Target, the CRISPR type III-B/RAMP module-associated protein Cmr5 (possibly one domain of it): MLRSLEQERAKYAWECIQEVKEEGEELQKNYNSYVKKAPTLIQTNGLPNALAFYYNRRKREKAYELLYKHIADWNQVKRIRGDKEFLLWIVEDASSMDVFQVTGEVIALLNWMKRFAEAELKGEET
Starting binder, a 65-residue minibinder: DNETAEKIASKAQKISILLMIFVDELDGASDIDDPEERRIAIERAIERIAKILEKLLREIKKIIQ

Structure prediction before any mutation:
Amino acid sequence: MLRSLEQERAKYAWECIQEVKEEGEELQKNYNSYVKKAPTLIQTNGLPNALAFYYNRRKREKAYELLYKHIADWNQVKRIRGDKEFLLWIVEDASSMDVFQVTGEVIALLNWMKRFAEAELKGEET
Amino acid sequence: DNETAEKIASKAQKISILLMIFVDELDGASDIDDPEERRIAIERAIERIAKILEKLLREIKKIIQ
């Protein structure tokens, strides 16, 4: 059965959120907060700086590691980037047009991810 | 002009990210207990960063010309 790109984006976003849902409550709260803020961070600072921020913090917080991984593993990103590590690709290979295209794919994915995160993950109490 | 400034800023951003990657690789190497293995890891990190940095600096020089 054929799926639209939007359906594939939603399916992958759902799978990412279900992976996070298997983690402890504190990680879920952190990931939920970070994914909610991610589109704004990217729009304000650009995708390269946003990815660097997540990458730099990945060893201290698993929520940042998972967010970076989910973004990097998205098929529409890999179609443009290939198999190279994301930040290295940005530094060594990516043109301005490549970064522009990848940024669009990432923001579209994040819009689905934050919707599912809000619905499925633990958040701050009301 | 704005186009030239934007091109230089883009390369500067890449250099900043490259240096962050270098620091991360050195931090990883510091966790290696064997001194010879640690030395090799550090040398590999230096070689990669230097090669990429050299390329980025050459690109900036071309923009200024």

Cmr5 is a small subunit of an RNA-guided CRISPR complex that helps defend microbes against foreign genetic material. No binding experiment stands behind what follows: the structures and the outcomes are all computed.

The site on the target is mostly helical. One part runs from Asn45 to Lys59 and offers Pro48, Ala52 and Tyr55, then the positive charges of Arg58 and Lys59. The other runs from Leu87 to Val99, with greasy Leu87, Leu88 and Val91, acidic Glu92, and a short loop at Ala94 and Ser95.

The binder's first helix does most of the work. In the starting model, its Ile17 sits against the target's Pro48, Leu87 and Val91, Leu18 also rests on Val91, and Ile21 meets Leu87. Met20 covers Ala52, Tyr55 and Asn56. Gln13 contacts Pro48 and hydrogen-bonds to Asn49, while Lys14 lies on Val91 and hydrogen-bonds to the backbone of Ala94. Asp24 and Asp27 form salt bridges with the basic end of the site. From the second helix, Arg48 touches Leu88 and Ile52 touches Glu92. This design is the first baseline.

The first round puts methionine in place of Ile17, the residue wedged among the target's Pro48, Leu87 and Val91. The variant is expected to be a much weaker binder, so the baseline stands. Met17 keeps Pro48 and Val91 but loses Leu87, and nearby Gln13 and Lys14 lose their hydrogen bonds to the target. A likely reason is shape: methionine is greasy too, but it is slimmer and more flexible than branched isoleucine.

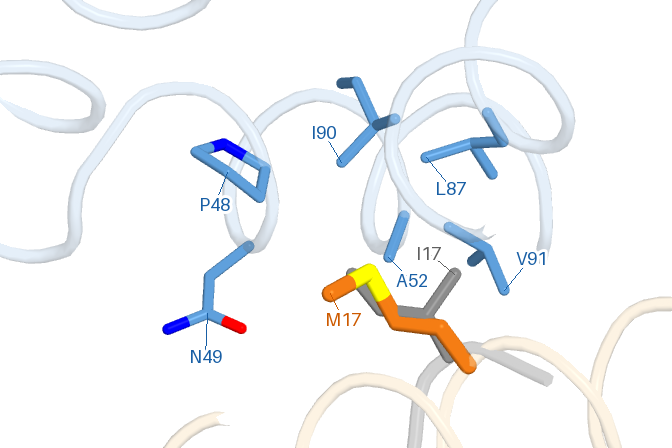
Methionine in place of Ile17, with the target's Pro48, Asn49, Ala52, Leu87, Ile90 and Val91; the old side chain is gray, the new one orange and the target's residues blue. Each close-up shows one of several predicted models, with close polar atoms joined by dashes; the description keeps to bonds found in a majority of the models.

Next come three swaps together: glutamate in place of Gln13, glutamine in place of Asp24 and tryptophan in place of Asp27. Gln13 contacts the target's Pro48 and Asn49; Asp24 touches Tyr55 and pairs with Arg58 and Lys59; Asp27 pairs with Lys59. The trio is predicted to bind much more weakly, and the baseline does not move. The model finds no trustworthy placement, so there are no new contacts to read. Removing two negative charges that face basic residues probably hurts, though the round cannot divide the blame.

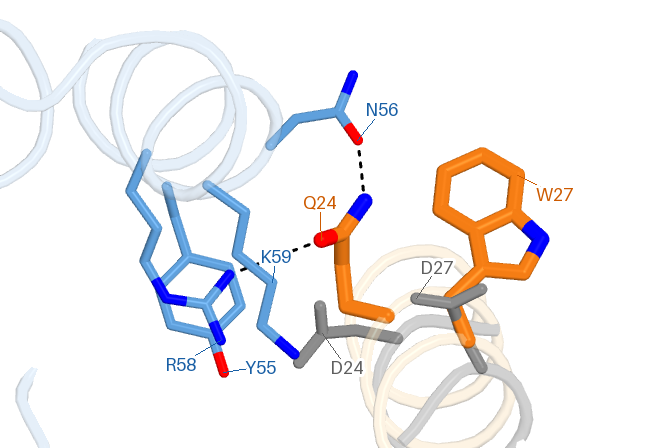
Glutamine in place of Asp24 and tryptophan in place of Asp27, near the target's Tyr55, Asn56, Arg58 and Lys59.

Another triple swap follows: glutamine in place of Leu18, asparagine in place of Asp24 and alanine in place of Leu56. Leu18 rests on the target's Val91, Asp24 has the charge pairs just described, and Leu56, on the second helix, only grazes Val91. Again a much weaker binder is expected, and the swaps are dropped. The complex is no longer placed with confidence. Asparagine is close to aspartate in size but carries no charge, and glutamine is polar where leucine met a greasy valine; either could contribute.

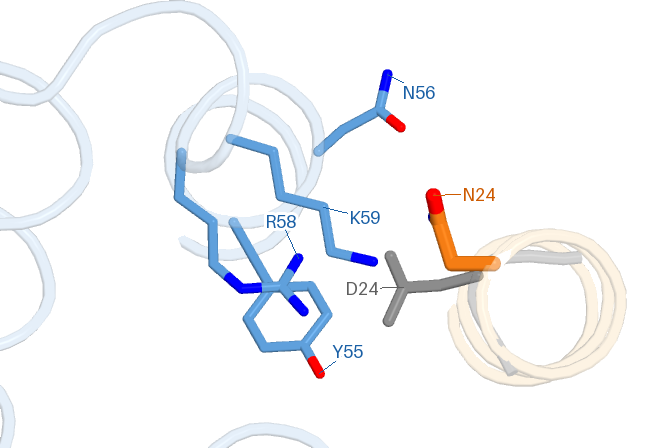
Asparagine in place of Asp24, laid onto the earlier design's pose, with the target's Tyr55, Asn56, Arg58 and Lys59.

The next round moves to the second helix, with methionine in place of Lys55, a residue that makes only slight contact with the target's Glu92. This variant is expected to be a stronger binder and becomes the baseline. Met55 now lies firmly against Glu92, and the binder's Lys51 gains a salt bridge to the same residue. The fuller contact may explain the gain, even though methionine gives up a positive charge beside an acid.

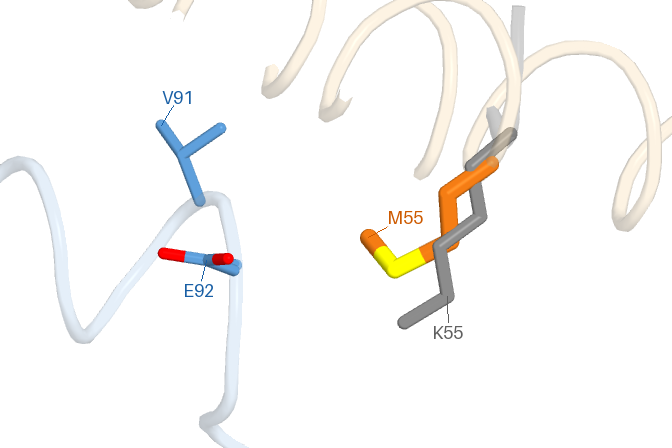
Methionine in place of Lys55, with the target's Val91 and Glu92.

Three swaps on the first helix come next: phenylalanine in place of Ser10, valine in place of Met20 and threonine in place of Gly28. Ser10 has no lasting contact with the target, Met20 covers Ala52, Tyr55 and Asn56, and Gly28 just reaches Lys59. Together they are expected to make a stronger binder, and all three are carried forward. Phe10 now covers Ala94, Ser95, Ser96 and Val99, and Thr28 hydrogen-bonds to Lys59. Val20 keeps only Ala52, while Gln13 loses its hydrogen bond to Asn49 and Lys51 its salt bridge. The new aromatic contact is a plausible source of the gain, but the swaps were never separated.

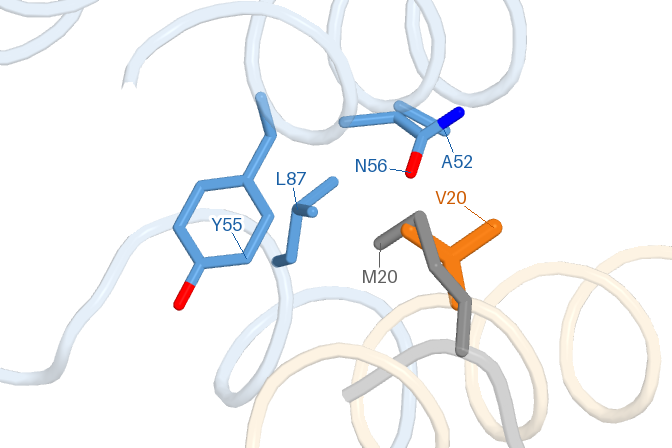
Valine in place of Met20, with the target's Ala52, Tyr55, Asn56 and Leu87.

Lys14 is tested alone, with isoleucine in its place. In the current baseline the lysine hydrogen-bonds to the backbone of the target's Ile90 and Ala94 while its chain lies on Val91. The swap is predicted to weaken binding greatly, and the lysine stays. No confident placement survives. Isoleucine suits a greasy neighbor such as Val91 but cannot hydrogen-bond to the backbone, which is probably what is missed.

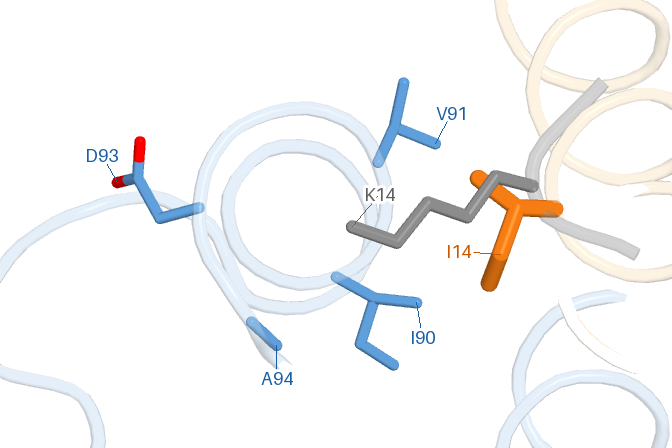
Isoleucine in place of Lys14, with the target's Ile90, Val91, Asp93 and Ala94.

Alanine in place of Glu6 is a quieter test, since Glu6 makes no steady contact with the target. The variant is expected to bind about as well as the baseline, which is kept. Ala6 makes no steady contact either, so a flat result is unsurprising.

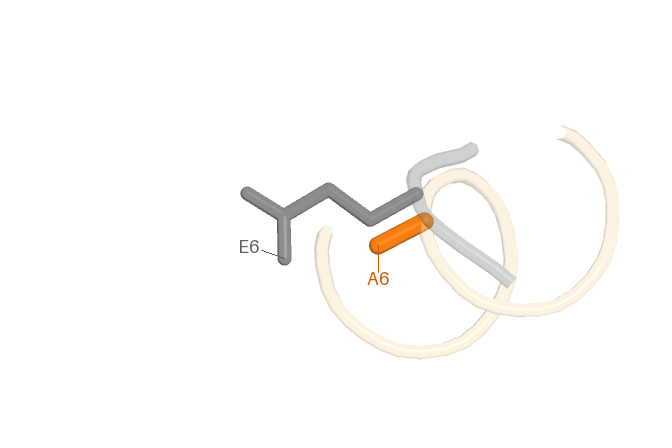
Alanine in place of Glu6, with no target residue close enough to be drawn.

The following round combines asparagine in place of Gln13, serine in place of Lys14 and phenylalanine in place of Asp27. Gln13 rests on the target's Pro48, Lys14 holds the backbone of Ile90 and Ala94, and Asp27 pairs with Lys59. A much weaker binder is predicted, so none of the three is kept. The binder loses its confident placement. Serine is too short to stand in for lysine's long reach, and phenylalanine cannot form a salt bridge; both losses may count.

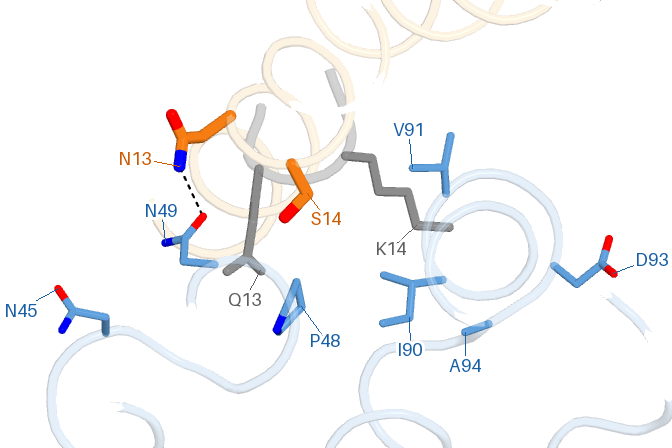
Serine in place of Lys14 and asparagine in place of Gln13, with the target's Asn45, Pro48, Asn49, Ile90, Val91, Asp93 and Ala94.

Asparagine now takes the place of Lys14, together with tryptophan in place of Val20 and glutamate in place of Thr28. Lys14 has its backbone hydrogen bonds, Val20 touches the target's Ala52, and Thr28 hydrogen-bonds to Lys59. Binding is expected to be much weaker, and the baseline holds. No reliable contacts remain to compare. Asparagine is polar but shorter than lysine and uncharged, while tryptophan is far bulkier than valine; the round does not show which matters more.

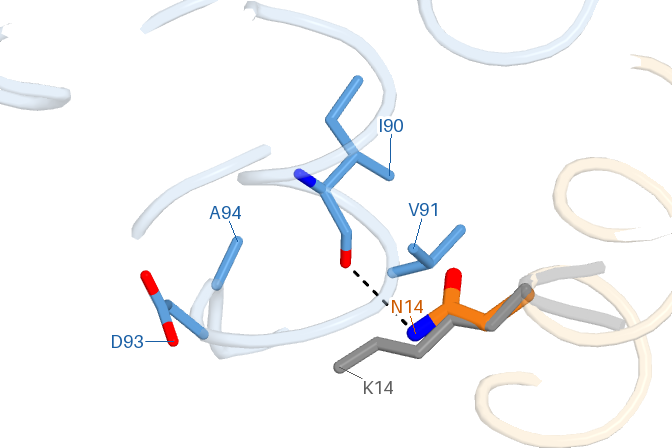
Asparagine in place of Lys14, with the target's Ile90, Val91, Asp93 and Ala94.

In the next set, threonine replaces Phe10, tryptophan replaces Gln13 and glutamate again replaces Thr28. Phe10 covers the target's Ala94, Ser95, Ser96 and Val99, Gln13 rests on Pro48, and Thr28 reaches Lys59. The set is expected to be a much weaker binder and is set aside. Once more the model gives no dependable pose. Threonine has no aromatic ring to cover the loop, and tryptophan may be too large beside Pro48, but these remain shared suspicions.

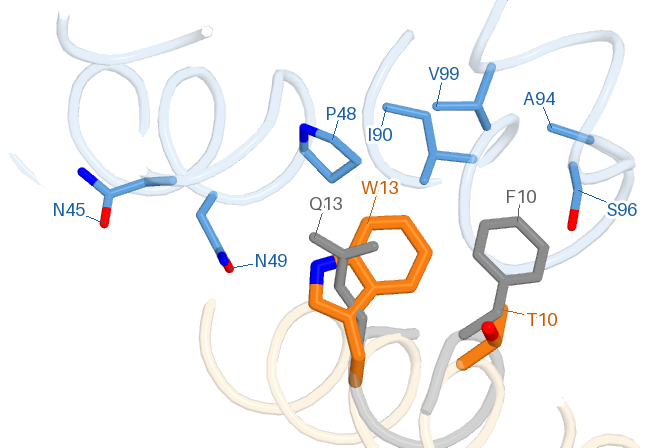
Threonine in place of Phe10 and tryptophan in place of Gln13, with the target's Asn45, Pro48, Asn49, Ile90, Ala94, Ser96 and Val99.

Proline in place of Asn2, lysine in place of Arg48 and arginine in place of Met55 are tried together. Asn2 has no steady contact, Arg48 lies on the target's Leu88, and Met55 lies on Glu92. The combination is expected to be a stronger binder, and all three swaps join the baseline. Arg55 hydrogen-bonds to the backbone of Glu92, Lys48 only brushes Leu88, and Pro2 still touches nothing. The new polar contact, with a positive charge near an acid, may help, though the credit is shared.

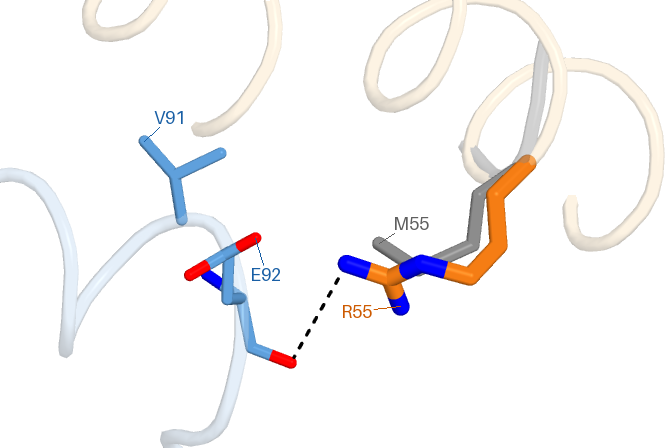
Arginine in place of Met55, with the target's Val91 and Glu92.

Then tyrosine takes the place of Phe10, serine that of Lys14 and alanine that of Leu56. Phe10 covers the Ala94 loop and Val99, Lys14 now hydrogen-bonds to the backbone of the target's Ile90, Val91 and Ala94, and Leu56 grazes Val91. The prediction is a much weaker binder, and the baseline is unchanged. The pose is lost. Tyrosine keeps the ring and adds only a hydroxyl, so the loss of lysine's long, charged chain looks the likelier problem, without proof.

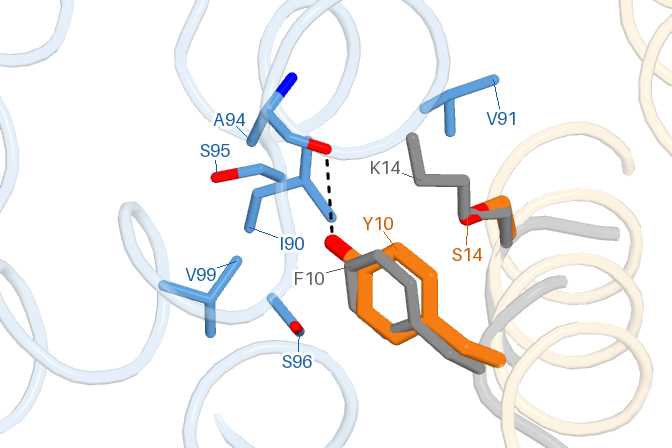
Tyrosine in place of Phe10 and serine in place of Lys14, with the target's Ile90, Val91, Ala94, Ser95, Ser96 and Val99.

Three positions away from the interface change next: tyrosine in place of Lys11, alanine in place of Glu47 and aspartate in place of Lys61. None of the old residues holds a steady contact with the target. Predicted binding is about level with the baseline, which is retained. The new residues make no steady contacts either, which fits the result.

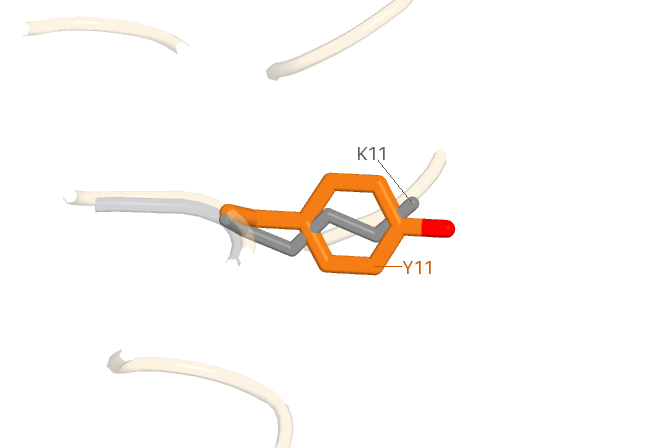
Tyrosine in place of Lys11, with no target residue close enough to be drawn.

Tyrosine in place of Lys14 comes with isoleucine in place of Lys48 and tyrosine in place of Ile52. Lys14 holds the target's backbone, Lys48 skims Leu88, and Ile52 rests on Glu92. This is expected to be a much weaker binder, and all three swaps are discarded. No confident pose is left to inspect. Tyrosine is bulky and lacks lysine's positive charge, so position 14 is a reasonable suspect, but not the only one.

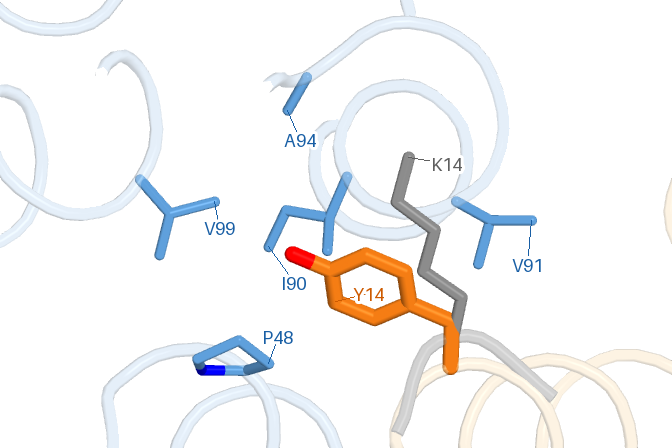
Tyrosine in place of Lys14, with the target's Pro48, Ile90, Val91, Ala94 and Val99.

Isoleucine in place of Lys14 returns by itself, now on the newer baseline, where the lysine hydrogen-bonds to the backbone of Ile90, Val91 and Ala94 and lies on Val91. Much weaker binding is predicted again, and the lysine stays. This time there is a pose to read: Ile14 still touches Val91, the binder's Ile21 and Ile52 now touch it too, and Arg55 hydrogen-bonds to its backbone. Lysine's own hydrogen bonds are gone, and added contact with Val91 does not appear to make up for them.

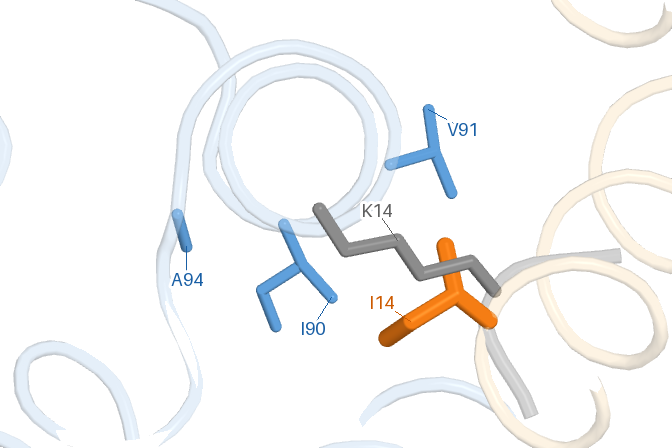
Isoleucine in place of Lys14 on the newer baseline, with the target's Ile90, Val91 and Ala94.

A last set puts alanine in place of Asp24, arginine in place of Ile52 and lysine in place of Arg55. Asp24 touches and hydrogen-bonds to the target's Tyr55 and pairs with Arg58 and Lys59; Ile52 rests on Glu92; Arg55 hydrogen-bonds to that residue's backbone. The result is expected to be a much weaker binder, so the baseline survives. Ala24 keeps only Tyr55. Arg52 gains a salt bridge with Glu92 and contact with Leu88, and Asp31 pairs with Lys59, but Lys55 hardly meets Glu92 and Thr28 loses its hydrogen bond. The missing charge at position 24 is a likely cause, though not an isolated one.

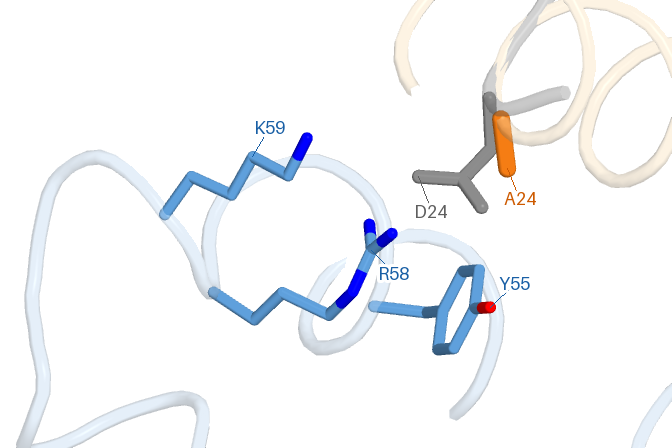
Alanine in place of Asp24, with the target's Tyr55, Arg58 and Lys59.

The best design is therefore the baseline set by the round that brought in Pro2, Lys48 and Arg55, which also carries Phe10, Val20 and Thr28. It is expected to be a much stronger binder than the starting design.

Final binder: DPETAEKIAFKAQKISILLVIFVDELDTASDIDDPEERRIAIERAIEKIAKILERLLREIKKIIQ

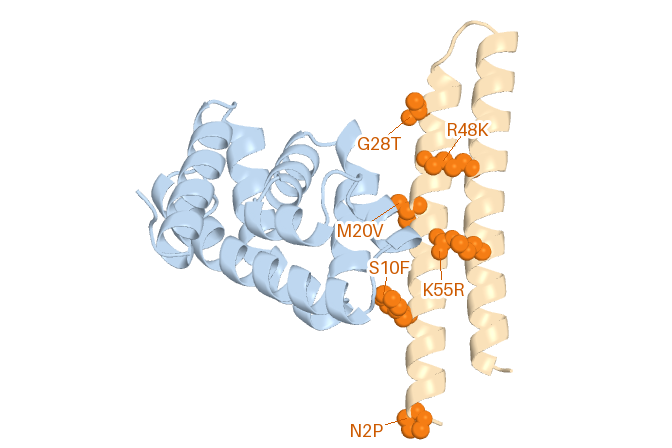
The whole final complex, with the target in pale blue, the binder in pale orange and the side chains that differ from the start as orange spheres.

For this target, the predictions favor a first helix that does three jobs. Its middle should be greasy and closely fitted: Ile17 against Pro48, Leu87 and Val91 has the clearest support, since even methionine is predicted to cost a great deal there. Leu18 and Ile21 belong to the same patch, but they are less directly tested.

Beside that patch, position 14 calls for lysine, whose long chain can lie on Val91 while its charged end bonds to the backbone around Ile90 to Ala94. Isoleucine fails there alone, twice, and serine, asparagine and tyrosine appear only in sets that fail.

Toward Arg58 and Lys59, the binder should carry negative charge at positions 24 and 27. Every set that removes it is predicted to do much worse, though always alongside other swaps. Thr28 seems to suit Lys59 as well, and glutamate there appears only in failing sets.

At the other end, an aromatic residue at position 10 can cover Ala94 to Val99; phenylalanine arrived in a set that gained. Position 13 seems to prefer glutamine, and position 20 accepts a small greasy valine, with both readings resting on combined swaps. On the second helix, position 55 has room to improve near Glu92: methionine alone beats lysine, and arginine came in with a further gain. Positions 6, 11, 47 and 61 lie off the interface and look free to vary, but changing them is not expected to add binding.